Nanobody variants against human CPPED1

The target is CPPED1, a human serine/threonine-protein phosphatase. Its site combines a helical surface with neighbouring loops that carry aromatic and charged side chains.

Target sequence: MSAAEAGGVFHRARGRTLAAFPAEKESEWKGPFYFILGADPQFGLIKAWSTGDCDNGGDEWEQEIRLTEQAVQAINKLNPKPKFFVLCGDLIHAMPGKPWRTEQTEDLKRVLRAVDRAIPLVLVSGNHDIGNTPTAETVEEFCRTWGDDYFSFWVGGVLFLVLNSQFYENPSKCPSLKQAQDQWLDEQLSIARQRHCQHAIVFQHIPLFLESIDEDDDYYFNLSKSTRKKLADKFIHAGVKVVFSGHYHRNAGGTYQNLDMVVSSAIGCQLGRDPHGLRVVVVTAEKIVHRYYSLDELSEKGIEDDLMDLIKKK

Starting nanobody sequence: QVQLQESGGGLVQPGGSLRLSCAASGFEFLDHWMSWVRQAPGEGREWVSSISQEGEYKYYADSVKGRFTIARDNVKNTLYLLMDSLKSDDTAVYYCARMFFRGYTHDSWGQGTQVTVSS

Folding the sequences together gives this model.
């Protein structure tokens, strides 16, 4: 069976929604709950990075397999189970058209098949998954492989939005696709305002910013200042509380007005000193609390008591 | 500012050994992968070896695998390359480099140390 079978955990997003969470069952507050966020398993990057030549796809990824298997095993031990596991982009390293892409894809599918069937998987597109300059063809390939590149879903009265952030970085070869996402996003943000949802949360691969809305453009790891301000203002106006991202391979973030930008470090290759890890995100009626765990910490000790108390609070 | 200083080069006979050192300062050494890169006369730079932040991943170019060993001392902020079974093809200036992600490249280089294998 396909990725949908692996996904007893893989309810591939289709029609801009996720069937694992039917809106009619999830539109009312049912928290507290929690989910697990990982980022950048990026099969192939450790080898490609080691040689200083990341354009050639990376011809080995055994280390990323072991790390992602460790992540899956840590998640599967959690009790109570998380509501879902989100992978926040750069699923594999080889960009469209590069060598090893098919093999990296098939190995990641095999590893993710081991996720507990009761834990839905949410997949976010990254620049390595659809290319730095996406085209209609590269987006279509992603969607055939993993499901929709942008979509929304509800869990317990909370609206989650998954965005293809590469359209905000470089839409030059797919401007009509960016326009379609922009229109869809405005519709979803209008729904968030009208429904008085408990919270609204965004997942996108590229962070709006790494420390401050006013920081200099990095030209890769953040969105341009004009773009990030426009998006942040739209999110704030709609009541979005937090944006979660990967891409930076380091923990980072900051706050702009009422909006938190949370950048989570990698399961795979680390570009800073953070351990390989996952982020636990707890959603209560009042707030969203999150903490990054190394894979070893999570496996050995599970979730710390203060977060567990929030999860179990009535 | 970022400073990288290589030492330990010299003239050796084929089959000989050398240990290169690179003293690092001006940045958080433990935060970065480090590399050795070499450049023979009239040639482009050739990647030799890389080591992760705590040494858990070590990679080598095929031309040096089995002969060279990379190591780091994060207390002394020093990168090492132990070179055994040296060949004439190993003659080059050897650079210590900090790996920097902007296009998956190196952003800081030392002055280099000359290794010459006589033949």
């Amino acid at each position: 069976m396909s990725a949908a079978e692996a996904g007893g955990v893989f309810h591939r997003a289709r029609g801009r929604t996720l069937a694992a969470f039917p809106a009619e069952k999830e539109s009312e507050w049912k928290g507290p709950f929690y989910f697990i966020l990982g980022a950048d398993p990026q099969f192939g990057l450790i080898k490609a990075w080691s040689t200083g030549d990341c354009d050639n796809g990376g011809d080995e990824w055994e280390q990323e397999i072991r790390l992602t298997e460790q992540a899956v095993q840590a998640i599967n031990k959690l009790n109570p189970k998380p509501k879902f596991f989100v992978l926040c982009g750069d699923l594999i390293h080889a960009m469209p058209g590069k060598p090893w892409r098919t093999e990296q894809t098939e190995d990641l599918k095999r590893v993710l098949r081991a996720v507990d069937r009761a834990i839905p998987l949410v997949l976010v597109s990254g620049n390595h998954d659809i290319g730095n300059t996406p085209t209609a063809e590269t987006v279509e390939e992603f969607c055939r492989t993993w499901g929709d590149d942008y979509f929304s879903f509800w869990v317990g009265g909370v609206l989650f939005l998954v965005l293809n952030s590469q359209f905000y970085e470089n839409p030059s070869k797919c401007p009509s696709l960016k326009q379609a996402q922009d229109q869809w996003l405005d519709e979803q943000l209008s729904i968030a305002r009208q429904r008085h949802c408990q919270h609204a949360i965004v997942f996108q691969h590229i962070p709006l910013f790494l420390e401050s809305i006013d920081e200099d453009d990095d030209y890769y790891f953040n969105l341009s200042k004009s773009t990030r301000k426009k998006l942040a203002d739209k999110f704030i106006h709609a009541g979005v509380k937090v944006v979660f991202s990967g891409h930076y391979h380091r923990n980072a973030g900051g706050t702009y007005q009422n909006l938190d930008m949370v950048v989570s470090s990698a399961i795979g290759c680390q570009l800073g000193r953070d351990p390989h890890g996952l982020r636990v995100v707890v959603v209560t009626a009042e707030k969203i609390v999150h903490r990054y765990y190394s894979l070893d910490e999570l496996s050995e000790k599970g979730i710390e008591d203060d977060l567990m108390d929030l999860i179990k609070k009535k | 500012q970022v400073q990288l200083q290589e030492s330990g080069g010299g003239l050796v006979q084929p089959g000989g050994s050398l240990r290169l050192s690179c003293a690092a300062s001006g940045f958080e050494f433990l935060d970065h992968w480090m590399s050795w890169v070499r450049q023979a006369p009239g040639e482009g730079r050739e990647w030799v070896s890389s080591i992760s932040q705590e040494g858990e991943y070590k990679y080598y170019a095929d031309s040096v695998k089995g002969r060279f060993t990379i190591a780091r001392d994060n207390v002394k902020n020093t990168l090492y390359l132990l070179m055994d079974s040296l060949k004439s093809d190993d003659t080059a200036v050897y650079y210590c480099a900090r790996m920097f992600f902007r296009g998956y490249t190196h952003d800081s280089w030392g002055q280099g140390t000359q290794v010459t294998v006589s033949s």

Residues are numbered sequentially along each chain, without an antibody numbering scheme. The helical part of the site includes target Ile46, Lys47, Trp49 and Ser50, and the loops supply Tyr220, Phe221, Arg250 and the stretch from Gln270 to Arg273. All structures and outcomes come from comparing computer predictions of the interface, and none is measured. Each mutant is built on and compared with the reference, the best design so far, which at first is the starting nanobody.

Q: Is M99V+Y104L, in CDR3, a gain or a loss for predicted binding?

A: Seemingly neither; it is a wash. Binder Met99 rests against target Trp49 and Ser50, whereas valine reaches only Trp49. Leucine at 104 keeps the tyrosine's contacts with target Trp49 and Cys54 but loses Leu45. Elsewhere, binder Glu54 replaces Asp31 in a salt bridge with target Arg273, and binder Arg102 pairs with target Asp218, which may offset the reduced packing. Neither mutation is kept.

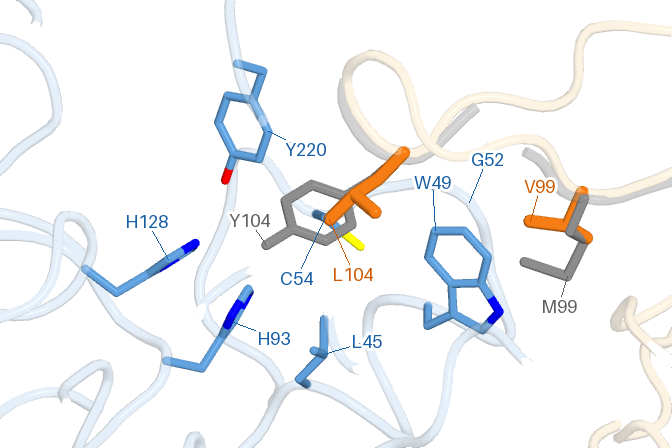
M99V+Y104L near target Leu45, Trp49 and Cys54, with old side chains gray, new ones orange and target residues blue. Dashes in these pictures mark polar contacts in a single prediction; a bond that most other predictions lack is treated as absent in the text.

Q: Is Y57K+Y59I, in CDR2, harmful or helpful to the modelled complex?

A: Harmful. In the reference, binder Tyr57 lies against target Ile46, Gln63 and His276 and hydrogen-bonds to that histidine, while binder Tyr59 covers target Ile46, Lys47 and Ser50. The mutant cannot be placed reliably, so its contacts are unknown. Losing the broad aromatic rings probably matters, though neither mutation can be blamed separately. The reference stands.

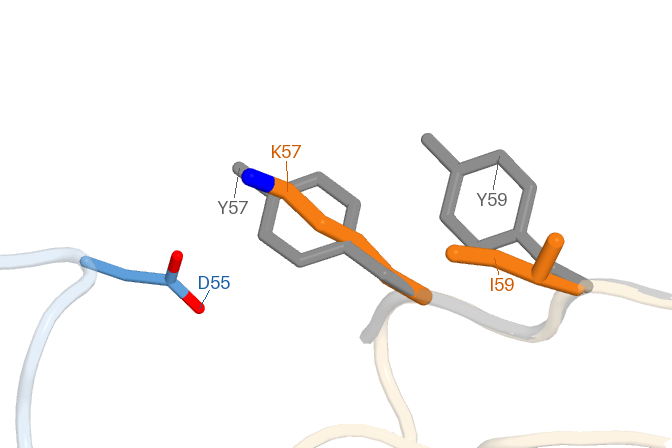
Y57K+Y59I with target Asp55, the old binder overlaid on the new pose.

Q: True or false: relative to the reference, M99L+Y104W is predicted to favor binding.

A: True. Binder Leu99 preserves methionine's contacts with target Trp49 and Ser50. Binder Trp104 still meets target Leu45, Trp49 and Cys54, and also reaches Tyr220, Phe221 and Leu271. Its larger ring system plausibly helps by spanning helix and loops, although the two mutations are not tested apart. Binder Arg102 gains a salt bridge with target Asp218, binder Phe101 trades target Tyr220 for Arg250, and binder Tyr57 leaves target Ile46. This mutant becomes the reference.

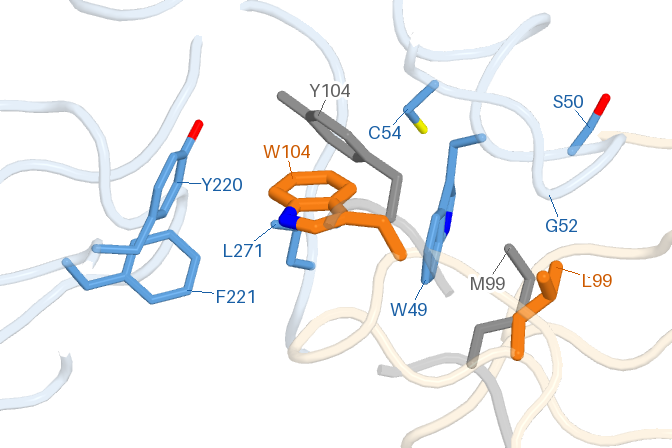
M99L+Y104W with target Trp49, Ser50, Tyr220, Phe221 and Leu271.

Q: Does Q53N, in CDR2, leave the target bound more firmly than the reference does?

A: No, far less firmly, by prediction. Binder Gln53 hydrogen-bonds to the backbone of target Gly272, and with asparagine no dependable arrangement of the complex emerges. Asparagine offers the same amide on a side chain one carbon shorter, which suggests that reach matters here. Gln53 stays.

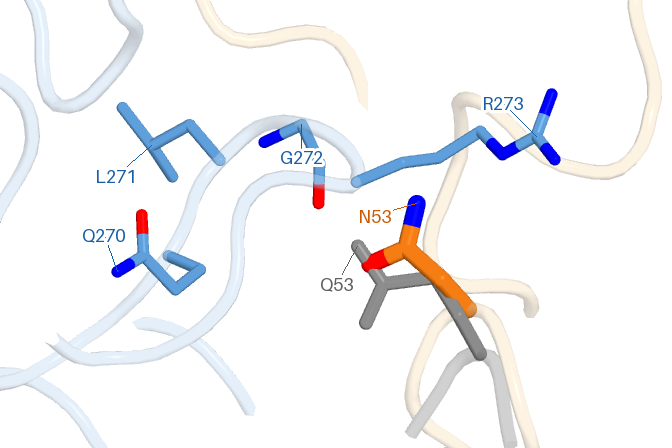
Q53N beside target Gln270, Leu271, Gly272 and Arg273.

Q: Would you call Q53N+L99M a gain or a loss for computed binding?

A: Seemingly a large loss. The reference uses binder Gln53 to hold the backbone of target Gly272, and binder Leu99 to press on target Trp49 and Ser50. The mutant's placement is too uncertain to read. Q53N is the likely cause, since it is very damaging alone and the starting design accommodates Met99. Both mutations are set aside.

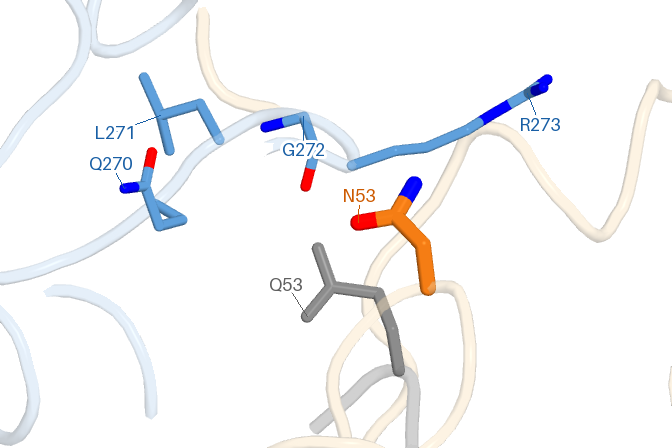
The Q53N mutation of this pair, beside target Gln270 through Arg273.

Q: Is W33M+W104Y expected to help or harm the complex?

A: To harm it, and greatly. Binder Trp33, in CDR1, sits against target Ile46, Trp49 and Ser50, while binder Trp104 links that helix to the loops. With both side chains reduced, the prediction settles on no trustworthy pose. Lost nonpolar surface is a reasonable explanation, but this pair alone cannot apportion the damage. The reference keeps both tryptophans.

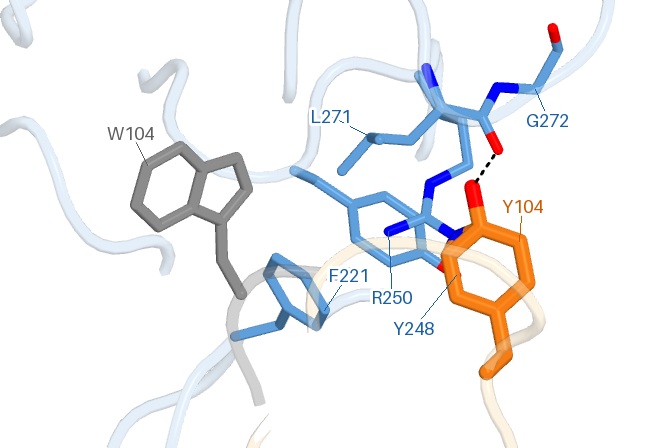
W104Y with target Phe221, Tyr248, Arg250 and Leu271, the old binder overlaid on the new pose.

Q: True or false: W33M alone would favor binding relative to the reference.

A: False; it is predicted to disfavor binding strongly. Even with binder Trp104 present, the mutant cannot be positioned with confidence. A slim, flexible methionine apparently cannot replace the flat, rigid face that binder Trp33 presents to target Ile46, Trp49 and Ser50. This mutation could explain much of the preceding loss, and it is dropped.

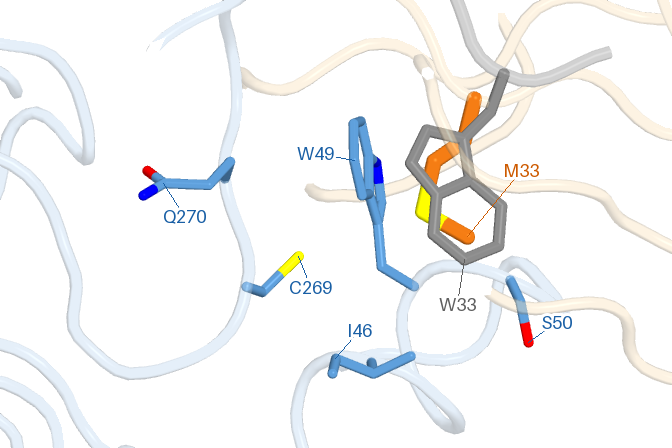
W33M with target Ile46, Trp49, Ser50 and Gln270.

Q: With E54K+F101Y, is the target expected to be held more firmly than by the reference?

A: Yes, far more firmly, in the prediction. Binder Phe101, in CDR3, contacts target Phe221, Arg250 and Leu271. Tyrosine retains Phe221 and Leu271, adds Tyr248 and hydrogen-bonds to Arg250, so a ring with a polar tip seems to suit this partly aromatic, partly charged patch. In CDR2, binder Glu54 has no consistent partner and its lysine replacement only grazes target Arg273, while binder Gln53 gains packing against target Gly272. The contacts point toward Tyr101, but the charge reversal may contribute too. Both mutations enter the reference.

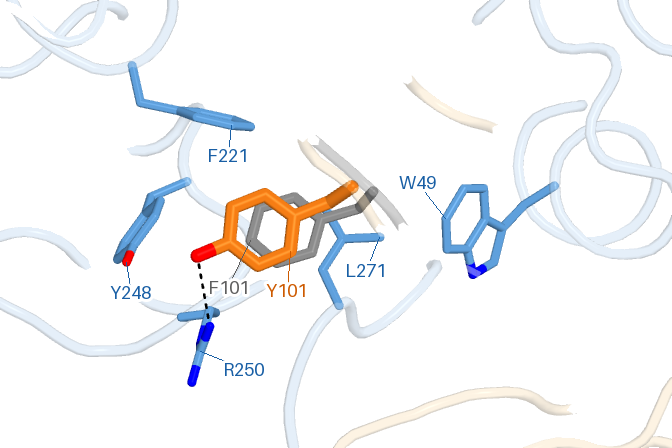
F101Y among target Phe221, Tyr248, Arg250 and Leu271.

Q: In your view, is L30E, in CDR1, a gain or a loss for predicted binding?

A: Apparently neither. Binder Leu30 leans on target Arg273, and glutamate keeps that contact while adding a salt bridge. Binder Asp31 also comes against Arg273, but binder Tyr101 loses its hydrogen bond to target Arg250. These changes may roughly cancel, and the reference is unchanged.

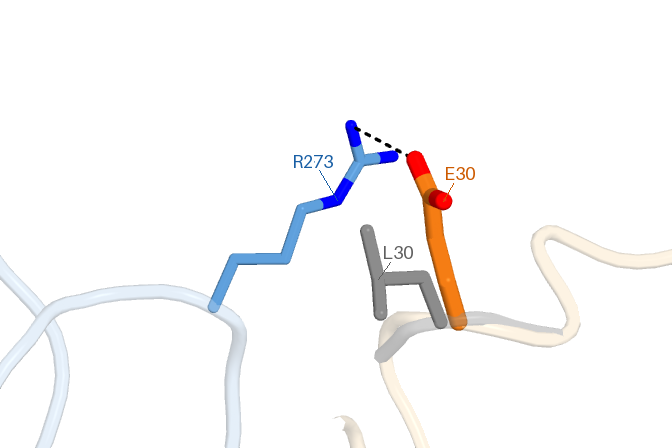
L30E beside target Arg273.

Q: Is Y59W helpful or harmful to the computed complex?

A: Very harmful. Binder Tyr59 lies on target Ile46, Lys47 and Ser50; tryptophan gives up Ile46 and touches Glu60 instead. Farther off, binder Tyr101 loses target Tyr248 and its hydrogen bond to Arg250, and binder Trp104 loses target Phe221. New hydrogen bonds from binder Trp33, Arg102 and Trp104 evidently do not compensate. The bulkier ring may shift how the whole nanobody sits, and Tyr59 is retained.

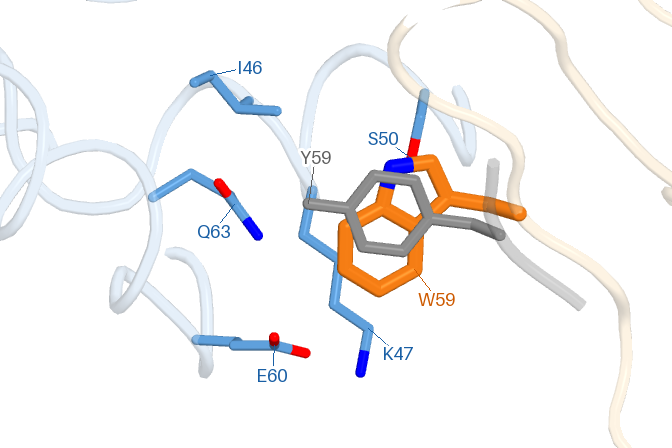
Y59W with target Ile46, Lys47, Ser50 and Glu60.

Q: True or false: compared with the reference, Y101V would favor binding.

A: False; predicted binding is much weaker. Valine at binder position 101 still touches target Phe221 and Leu271 and picks up Trp49, but loses Tyr248 and the hydrogen bond to Arg250. Binder Gln53 also stops packing against target Gly272. A short, branched side chain seems unable to fill the space that tyrosine occupies, and the mutation is discarded.

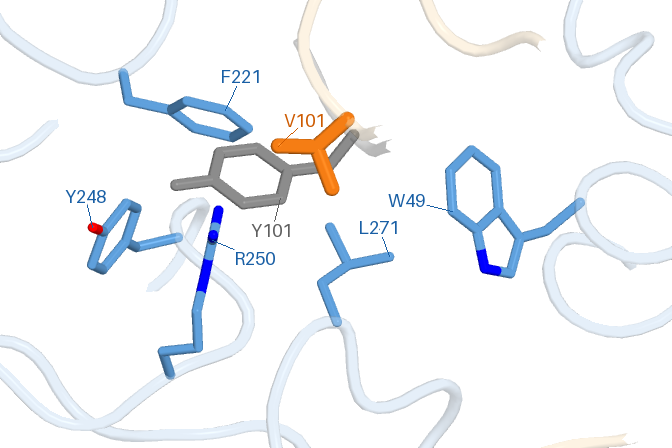
Y101V with target Trp49, Phe221, Tyr248, Arg250 and Leu271.

Q: Does Y101L leave the target more firmly bound than the reference does?

A: No, less firmly, as modelled. Binder Leu101 meets target Tyr220 and Phe221, giving up tyrosine's contacts with Tyr248, Arg250 and Leu271. The rest of CDR3 adjusts: Arg102 switches from target Asp218 to Asp55, Leu99 leaves target Ser50, and Trp104 exchanges target Trp49 for Thr51 and Gly52. Taken with valine, this suggests that hydrophobicity alone is insufficient here. Tyr101 remains.

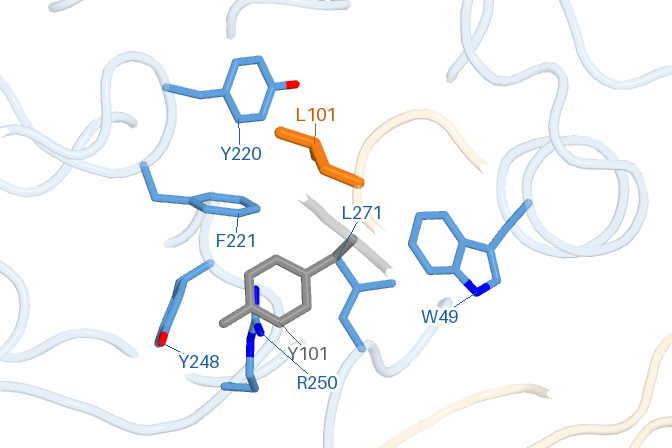
Y101L with target Tyr220, Phe221, Tyr248, Arg250 and Leu271.

Q: Does L30D count as a gain or a loss for modelled binding?

A: Seemingly a slight gain. Binder Asp30 replaces leucine's packing on target Arg273 with a salt bridge. Its neighbour Asp31 gains a salt bridge with target Arg250, rests against Arg273 and hydrogen-bonds to that residue's backbone, while binder Tyr101 loses its hydrogen bond to Arg250. Glutamate at 30 also pairs with Arg273 without a net benefit, so the small advantage may come from how the shorter aspartate lets Asp31 settle. L30D is carried forward.

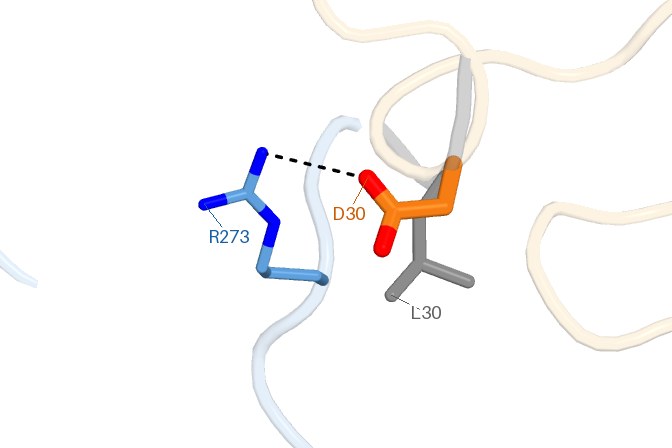
L30D beside target Arg273.

Q: Is F100M+T105M, in CDR3, harmful or helpful to the predicted complex?

A: Harmful, by a wide margin. Binder position 100 only brushes target Trp49 with either side chain. Binder Thr105 lightly touches target Trp49 and Gly52, and methionine there makes no lasting contact. These direct changes hardly explain so large a loss. The effect may be indirect, perhaps through loop shape: binder Asp31 loses its newly gained contacts with target Arg250 and Arg273, while binder Tyr101 picks up target Trp49 and Tyr220. Neither mutation is kept.

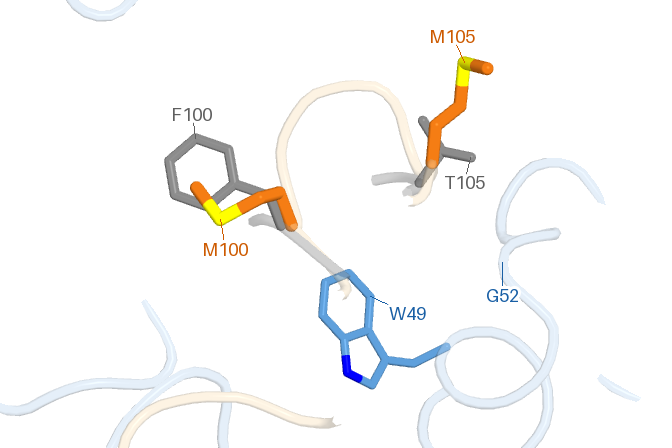
F100M+T105M near target Trp49 and Gly52.

The best design overall carries L30D+E54K+M99L+F101Y+Y104W. Its predicted binding is far better than that of the starting nanobody, and its interface is modelled with confidence.

Final sequence: QVQLQESGGGLVQPGGSLRLSCAASGFEFDDHWMSWVRQAPGEGREWVSSISQKGEYKYYADSVKGRFTIARDNVKNTLYLLMDSLKSDDTAVYYCARLFYRGWTHDSWGQGTQVTVSS

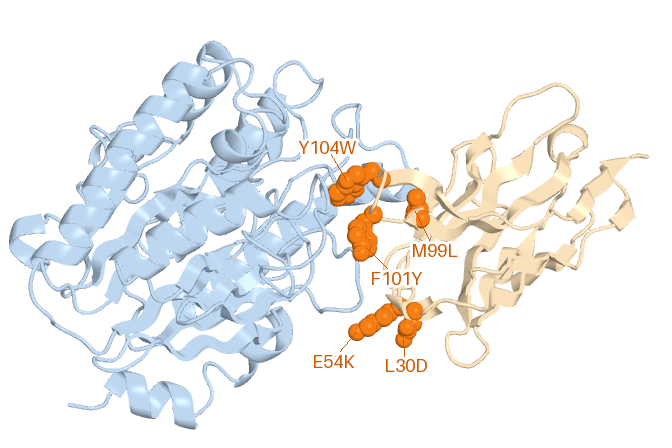
The whole final complex, with the target pale blue, the binder pale orange and side chains that differ from the start as orange spheres.

Against this target, the predictions favor aromatic cover over the helix bearing Ile46, Trp49 and Ser50. The binder supplies Trp33 and Tyr59 there, with a nonpolar Leu99 alongside and Tyr57 reaching target His276. Binder Trp47 and Ser50 hydrogen-bond to the helix backbone, although neither is varied. Toward the loops, the favored designs have large rings at binder positions 101 and 104: tyrosine against target Phe221, Tyr248 and Arg250, and tryptophan spanning helix and loops.

Among the polar contacts, the predictions favor glutamine's reach from binder position 53 to the backbone of target Gly272 and, slightly, aspartate at 30, which joins binder Glu28 and Asp31 around target Arg273. Binder Arg102 complements target Asp218. They disfavor methionine at binder position 33, shortening Gln53, aliphatic side chains at 101, tryptophan at 59 and replacing Tyr57 and Tyr59 together. They also warn against swapping binder Phe100 and Thr105 jointly for methionine, even though these residues scarcely touch the target.